A binding site made of helices and loops poses a mixed chemical problem. Greasy side chains favor burial, while charges and exposed backbone need polar partners to replace the water they lose. Here the target is a bacterial helix-turn-helix transcriptional regulator of the ArsR family, and the binder is an antibody Fv. Every structure and outcome below is computed, with nothing measured in the lab.

The target: MDFDKTKNYAREAEILKALGHPVRLKIVAGLLSETCNVKKIWECLELPQATVSQHLALLKSKGIIEGHRTGVEVFYTVISDDARRIVQAVFQLSNPL

The starting design: VH: QVQLVQSGAEVKKPGSSVKVSCKASGGIYGIIYLSWVRQAPGQGLEWMGWIKLLNGIANYAQKFQGRVIITADESSNTAYMELNSLKSEDTAVYYCAKIRLGFDFSTFKFSFTGFSIWGQGTMVTVSS VL: DIVLTQTPLSLPVSLGDQASISCRSSQSLEDNNGNTQLHWYLQKPGQSPKLLIYKVSNRYSGVPDRFSGSGSGTDFTLKISRVEAEDLGVYFCSQDKNGTSITFGAGTKLELK

Modelled complex:
Amino acid sequence: MDFDKTKNYAREAEILKALGHPVRLKIVAGLLSETCNVKKIWECLELPQATVSQHLALLKSKGIIEGHRTGVEVFYTVISDDARRIVQAVFQLSNPL
Amino acid sequence: QVQLVQSGAEVKKPGSSVKVSCKASGGIYGIIYLSWVRQAPGQGLEWMGWIKLLNGIANYAQKFQGRVIITADESSNTAYMELNSLKSEDTAVYYCAKIRLGFDFSTFKFSFTGFSIWGQGTMVTVSS
Amino acid sequence: DIVLTQTPLSLPVSLGDQASISCRSSQSLEDNNGNTQLHWYLQKPGQSPKLLIYKVSNRYSGVPDRFSGSGSGTDFTLKISRVEAEDLGVYFCSQDKNGTSITFGAGTKLELK
């Protein structure tokens, strides 16, 4: 295997490291889900809000998600195409074929 | 909220093709799967196929395999359905519809949870 | 393909009646992951279909609680506890168990006597 000497894979590695946690994988899957209230994703995960908020902050700092304020509430969207692809590869469609 | 707006009605001759467009207001990248469903006058609903927008891979109903081509153009936020070798039996209203996804936290799998957003429909009439 | 058979095809009612619509599938809609991939739609005259119930019994957002779904395996039911004028139209069941072959029932027309 011969790496391209001009390429820096730091961005891809940061995404993989950020997704290398069971809770953060599930958060991104939940944000892609339409049956979960993305404003209260900790309820869908059955985890404390403080725990989920800590992981959301890390995902945001790595550019995987983006926060949007609507009044006093913040909701998140997945903005990384690589993260979407990784999560969809990890958590496949039920009975896909 | 996303809205799906389809191209206008078309009248076609047998043996020709039709290409119906479906534009997503607010962008198409919030849609993971987009489906096409038709309804002949006074009849029920018939699924034609879906496209997974992130990779452009389409999956077609067996009845339409070889006659239908479903594509998408991210730059214009528009999906297309092309039906070839038209027959009078293809006279119908053609809908695009967004497939809704749910994630199951007990099985860690995605599943389809219905067609949540539908375009207004496009009447295609095939007559000599 | 999985065939869905709806009964009745026409259901005349008076406003305020309870209505019950059956959908039977040619094979089980339960998958190995505990999902049952049966959905219900309402199509009012001149309109696109609208999602009512997903995965047997879950009401879609904004759907009134007078709508309820039940069933398992091959036999499913949609109930409307008190029919209102806005409920009139054609009801379709649909399945997407395999994801590669989505099918619909023929429809049940809910109409005034």

Numbering runs sequentially along each chain, and VH or VL marks the binder's residues. Each mutant is built on the working design, the best so far, and compared with it.

## VL position 54

True or false: with VL Y54Q, the binder holds the target less well than the starting design? True, predicted binding drops. The framework residue VL Tyr54 rests against target Thr35, while glutamine finds no steady contact. A broad ring probably covers that threonine better than a flexible amide can. Tyrosine stays.

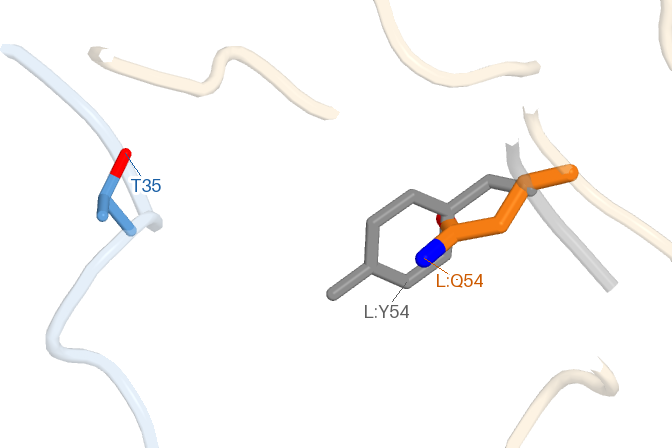
VL Y54Q beside target Thr35, with the old side chain in gray, the new one in orange and the target in blue. Here and below, any dashes link polar atoms that lie close in one sampled model; the description keeps to bonds found in a majority of the models.

## VH positions 102 and 105

Do VH G102A and F105M together improve affinity? No, predicted affinity falls sharply, and the mutant has no reliable bound pose. In CDR-H3, VH Gly102 grazes target Ser33, Glu34 and Thr35, and VH Phe105 lies against target Lys26, Gly30, Cys44 and Leu45. Either restricting the backbone or losing the ring could be responsible. Neither edit is kept.

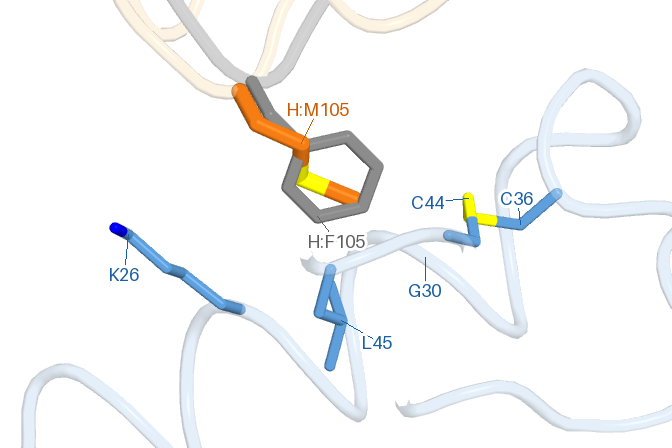
VH F105M with target Lys26, Gly30, Cys36, Cys44 and Leu45.

## VH position 109

Which direction does binding move with VH K109P? Steeply downward, the prediction says. VH Lys109 leans on target Ser94, but with proline the complex cannot be placed with confidence. Proline lacks a backbone NH and restricts the chain, which may disturb neighboring VH Phe110 as it pairs with the backbone of target Gln92 and Ser94. Lysine remains.

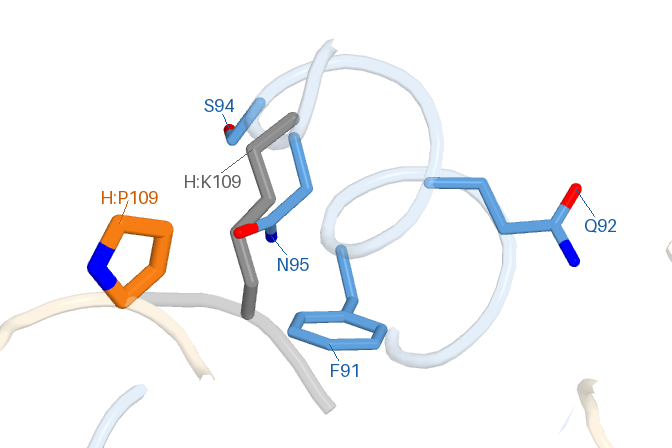
VH K109P near target Phe91, Gln92, Ser94 and Asn95.

## VH position 102

How does VH G102T look for binding? Very poor, with a large predicted loss. Glycine's light touch on target Ser33 through Thr35 gives way to an uncertain pose. This edit alone does the damage, perhaps because the loop needs a backbone shape that comes most easily to glycine. It is dropped.

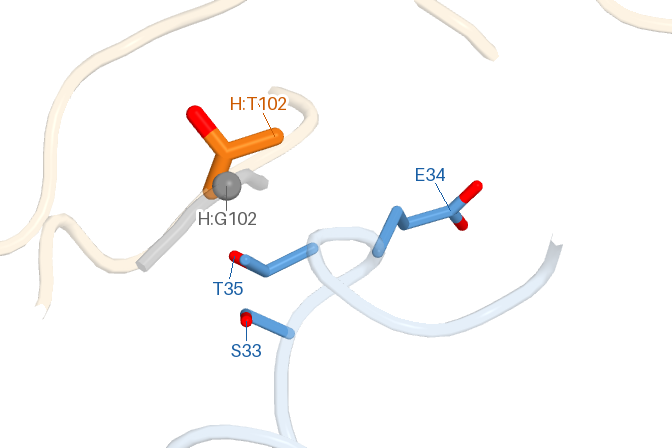
VH G102T alongside target Ser33, Glu34 and Thr35.

## VH positions 28 and 111

Could VH I28T with S111L weaken the interaction? Unlikely; the pair is predicted to strengthen it. VH position 28, in CDR-H1, has no steady target contact before or after, and VH Leu111 only brushes target Leu93 and Ser94, as serine did. Elsewhere, the backbone of VL Lys97 gains a hydrogen bond to target Asn95. The local contacts do not explain the gain or say which edit earns it. Both enter the working design.

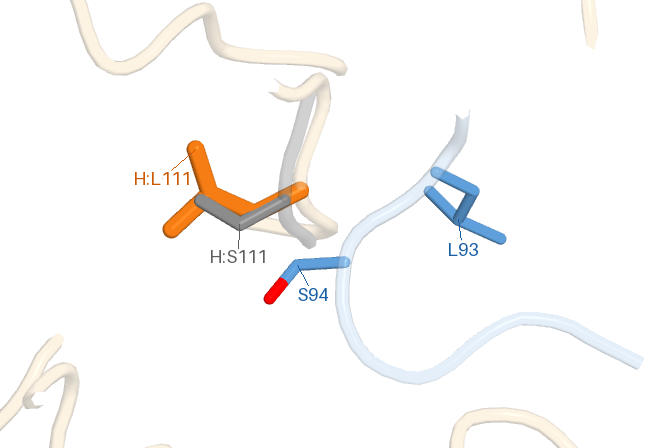
VH S111L next to target Leu93 and Ser94.

## VH positions 59 and 102

True or false: VH N59S plus G102L leaves the binder weaker than the working design? True, it is modelled to bind less well. VH Ser59, in CDR-H2, adds a hydrogen bond to the backbone of target Leu97, and VH Leu102 presses against target Glu34. However, VH Arg100 loses its bond to that glutamate's backbone, and contacts shift around target Gln88. A pose survives with leucine, so bulk alone seems unlikely to explain the earlier losses at VH position 102. The pair is set aside.

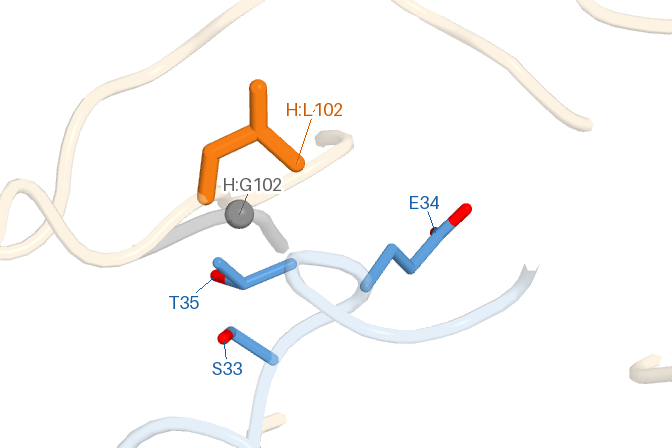
VH G102L with target Ser33, Glu34 and Thr35.

## VH position 100

Can you tell me whether VH R100K improves affinity? It does not; computed affinity is about steady. Lysine lies along target Glu34 as arginine does, but gives up the hydrogen bond to its backbone. VH Ile31 meanwhile gains contacts with target Leu32 and Gln88, and VH Leu54 loses target Asp81 and Arg84. Either long, positive side chain seems adequate, and arginine stays.

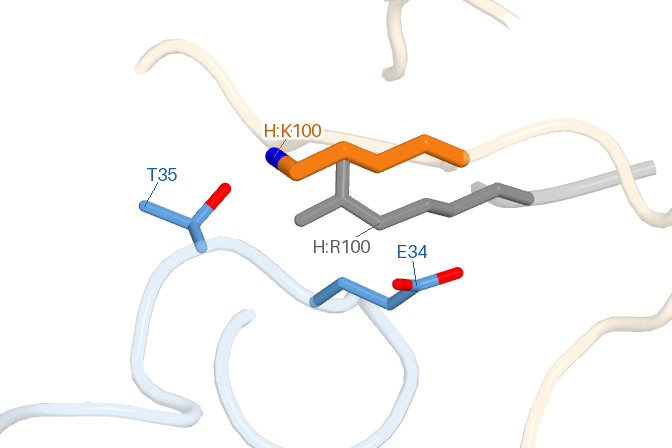
VH R100K beside target Glu34 and Thr35.

## VH position 108

Which way does VH F108P move binding? Upward, by prediction. VH Phe108 touches target Lys26 and Phe91, whereas proline keeps only Phe91. Nearby, VH Phe105 trades target Cys44 for Cys36. Proline may hold the loop in a useful shape while still offering a nonpolar face, even though it is harmful one position along. The edit joins the working design.

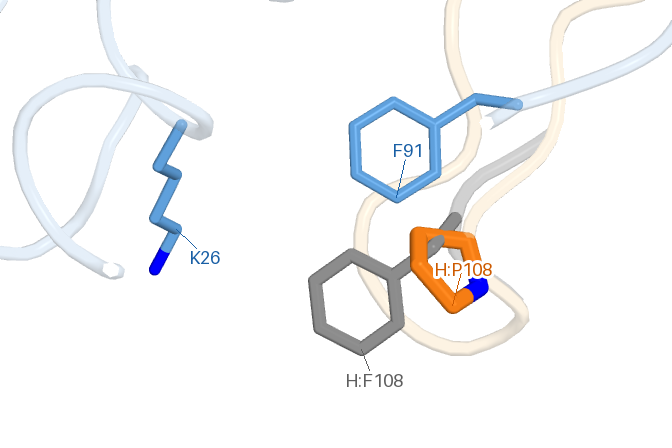
VH F108P with target Lys26 and Phe91.

## VH position 31

What is the outlook for VH I31L? Unremarkable, with predicted binding about unchanged. VH Ile31 sits against target Gln88, and leucine makes no steady contact. That CDR-H1 contact apparently contributes little, and the edit is not adopted.

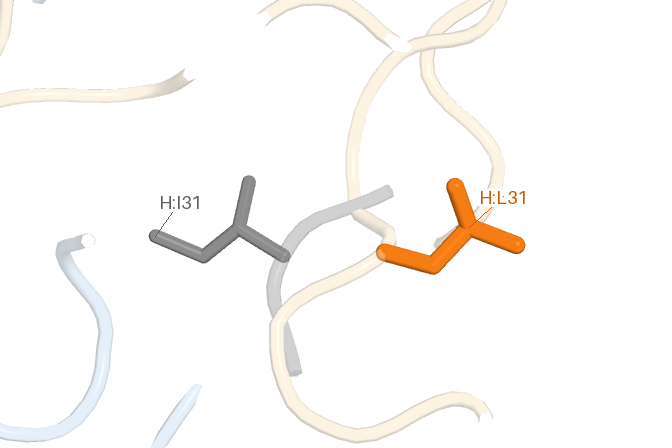
VH I31L, with the old binder laid onto the new pose and no target residue close enough to draw.

## VH positions 101 and 110

Could VH L101K and F110G weaken the interaction? Yes, a severe loss is predicted, with no dependable pose. VH Leu101 bonds to target Glu34 through its backbone. VH Phe110 nestles among target Leu32, Val87, Gln88, Phe91 and Leu93 while pairing with the backbone of Gln92 and Ser94. Glycine would leave that largely greasy patch uncovered, a plausible cause, though the lysine may share the blame. Both are discarded.

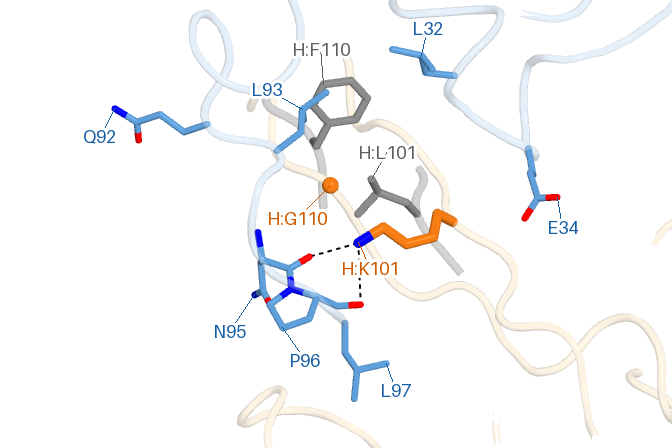
VH F110G and L101K with target Leu32, Glu34, Gln92, Leu93 and Asn95 through Leu97.

## VH position 98

True or false: the binder loses ground with VH K98G? True, predicted binding is far weaker. VH Lys98 forms a salt bridge with target Glu34, which glycine cannot reach. VH Arg100 picks up a bridge to that glutamate, but VH Leu101 loses a hydrogen bond to it, and VH Lys52 loses one to target Gln88. The placement of the charge probably matters, as may lysine's support for the base of CDR-H3. Lysine is retained.

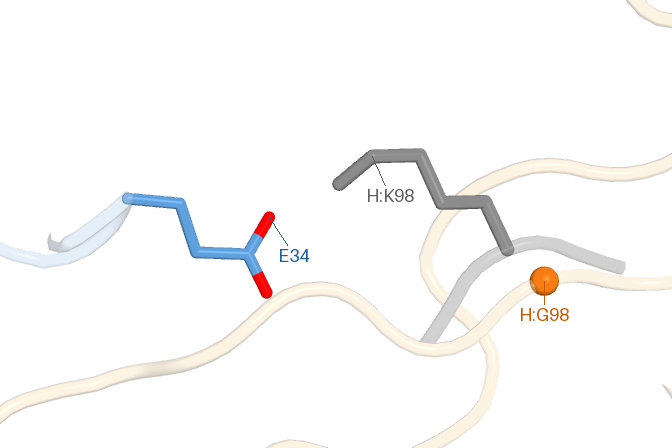
VH K98G and target Glu34.

## VH position 113

Does VH T113R raise affinity? No, modelled affinity drops. Both residues only skim target Thr35. VH Arg100 gains a salt bridge to target Glu34, VH Leu101 loses a bond to it, and the backbone of VH Phe103 switches from target Ser33 to Thr35. The added charge finds no target partner and may unsettle the loop. Threonine stays.

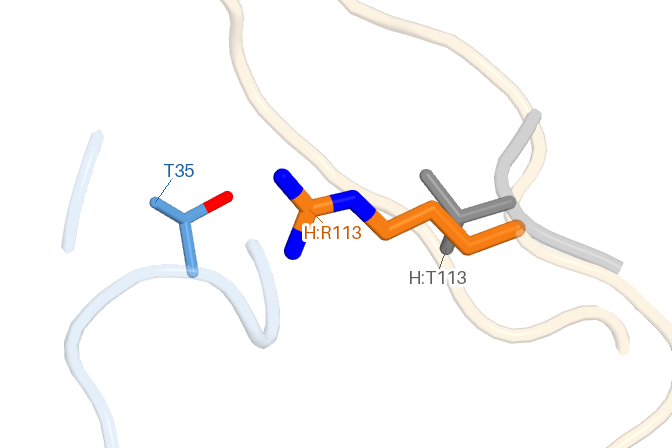
VH T113R near target Thr35.

## VH positions 103 and 109

Where does binding go with VH F103L and K109Q? Far down, according to the prediction. VH Leu103 keeps phenylalanine's contacts with target Ala29 and Phe91, although its backbone bond moves from Ser33 to Thr35. VH Gln109 still meets target Ser94, while VH Phe105 leaves target Gly30. Leucine may fill the space less well than a ring, but the lost charge cannot be ruled out. Neither edit carries forward.

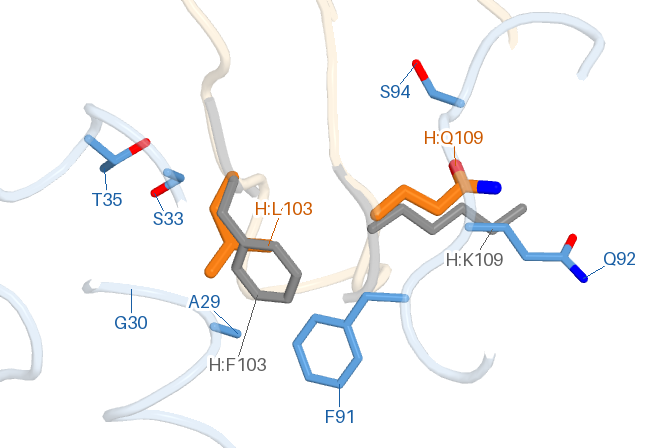
VH F103L and K109Q among target Ala29, Gly30, Ser33, Thr35, Phe91, Gln92 and Ser94.

## VH position 30

How does VH G30D look? Neutral, with computed binding roughly level. Like glycine, aspartate only grazes target Arg84, and no salt bridge forms. VH Lys52 also loses its bond to target Gln88. An opposite charge nearby seems insufficient by itself, so glycine remains.

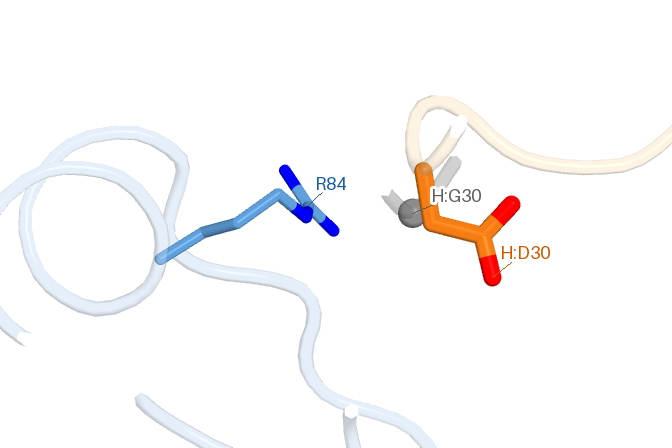
VH G30D near target Arg84.

## VH position 103

Could VH F103Y weaken the interaction? Yes, it is expected to weaken it greatly. Tyrosine keeps the contacts with target Ala29 and Phe91 and the backbone bond to Ser33, so these do not explain the loss. Perhaps this nonpolar spot is closely fitted to phenylalanine and has no room or partner for a hydroxyl. Phenylalanine stays.

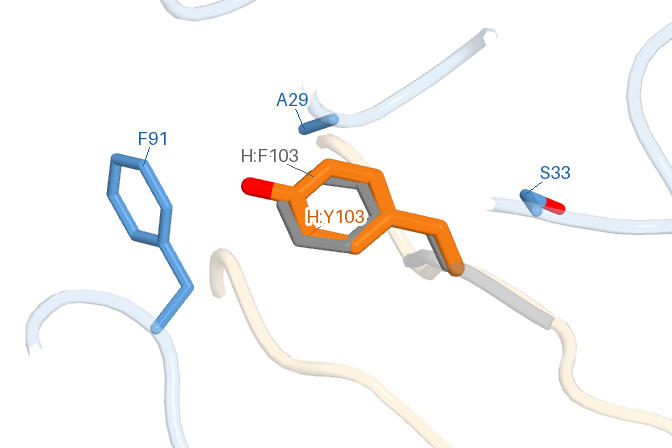
VH F103Y with target Ala29, Ser33 and Phe91.

## VH positions 98 and 105

True or false: VH K98R with F105L binds less well than the working design? True, in the prediction. VH Arg98 preserves the salt bridge to target Glu34, though VH Leu101 loses a bond there. VH Leu105 reaches only target Leu45, where phenylalanine also covers Lys26, Gly30 and Cys36. That reduced coverage is a likely cause, but the edits are not tested separately. Both are left behind.

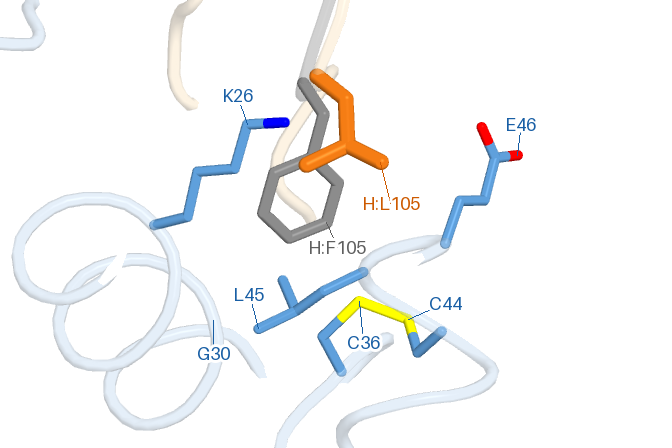
VH F105L with target Lys26, Gly30, Cys36, Cys44, Leu45 and Glu46.

## VL position 37

Would VL Q37Y improve affinity? Yes, predicted affinity rises. VL Gln37, in CDR-L1, has no steady target contact, but tyrosine settles against target Asn95. The backbones of VH Tyr29 and Phe103 gain bonds to target Arg84 and Thr35 respectively, the latter replacing Ser33, and VH Lys109 now touches target Gln92. The ring probably gives the target's tail an extra surface to rest on. The edit is kept.

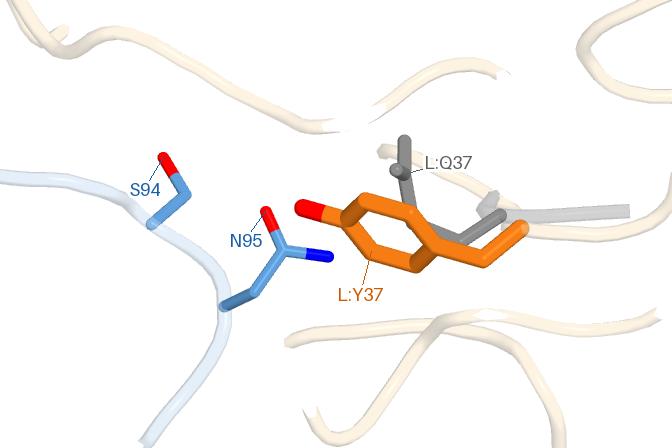
VL Q37Y beside target Ser94 and Asn95.

## What this target wants

The best design overall carries VH I28T, F108P and S111L together with VL Q37Y. It is predicted to bind far better than the start, with a confidently modelled interface.

Its sequence: VH: QVQLVQSGAEVKKPGSSVKVSCKASGGTYGIIYLSWVRQAPGQGLEWMGWIKLLNGIANYAQKFQGRVIITADESSNTAYMELNSLKSEDTAVYYCAKIRLGFDFSTPKFLFTGFSIWGQGTMVTVSS VL: DIVLTQTPLSLPVSLGDQASISCRSSQSLEDNNGNTYLHWYLQKPGQSPKLLIYKVSNRYSGVPDRFSGSGSGTDFTLKISRVEAEDLGVYFCSQDKNGTSITFGAGTKLELK

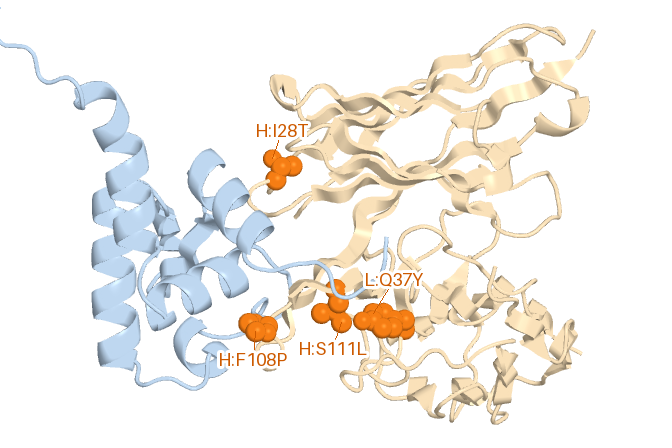
The whole final complex, with the target in pale blue, the binder in pale orange and side chains that differ from the start as orange spheres.

The predictions favor an interface carried by CDR-H3, with phenylalanine at VH positions 103, 105 and 110. The first meets target Ala29 and Phe91, the second spans Lys26, Gly30, Cys36 and Leu45, and the third covers Leu32, Val87, Phe91 and Leu93. Evidence for the last two comes from paired edits, so it is less direct.

They also favor a positive charge at VH Lys98 facing target Glu34, with arginine or lysine at VH position 100. Glycine is preferred at VH position 102 and proline at 108, in a loop whose backbone pairs with target Glu34, Gln92 and Ser94. Tyrosines at VL positions 37 and 54 suit target Asn95 and Thr35, while VH positions 30 and 31 tolerate the edits tried.

The predictions argue against shrinking the CDR-H3 rings, adding a hydroxyl at VH position 103, stripping the side chain from VH Lys98, or placing proline at VH position 109 or arginine at 113.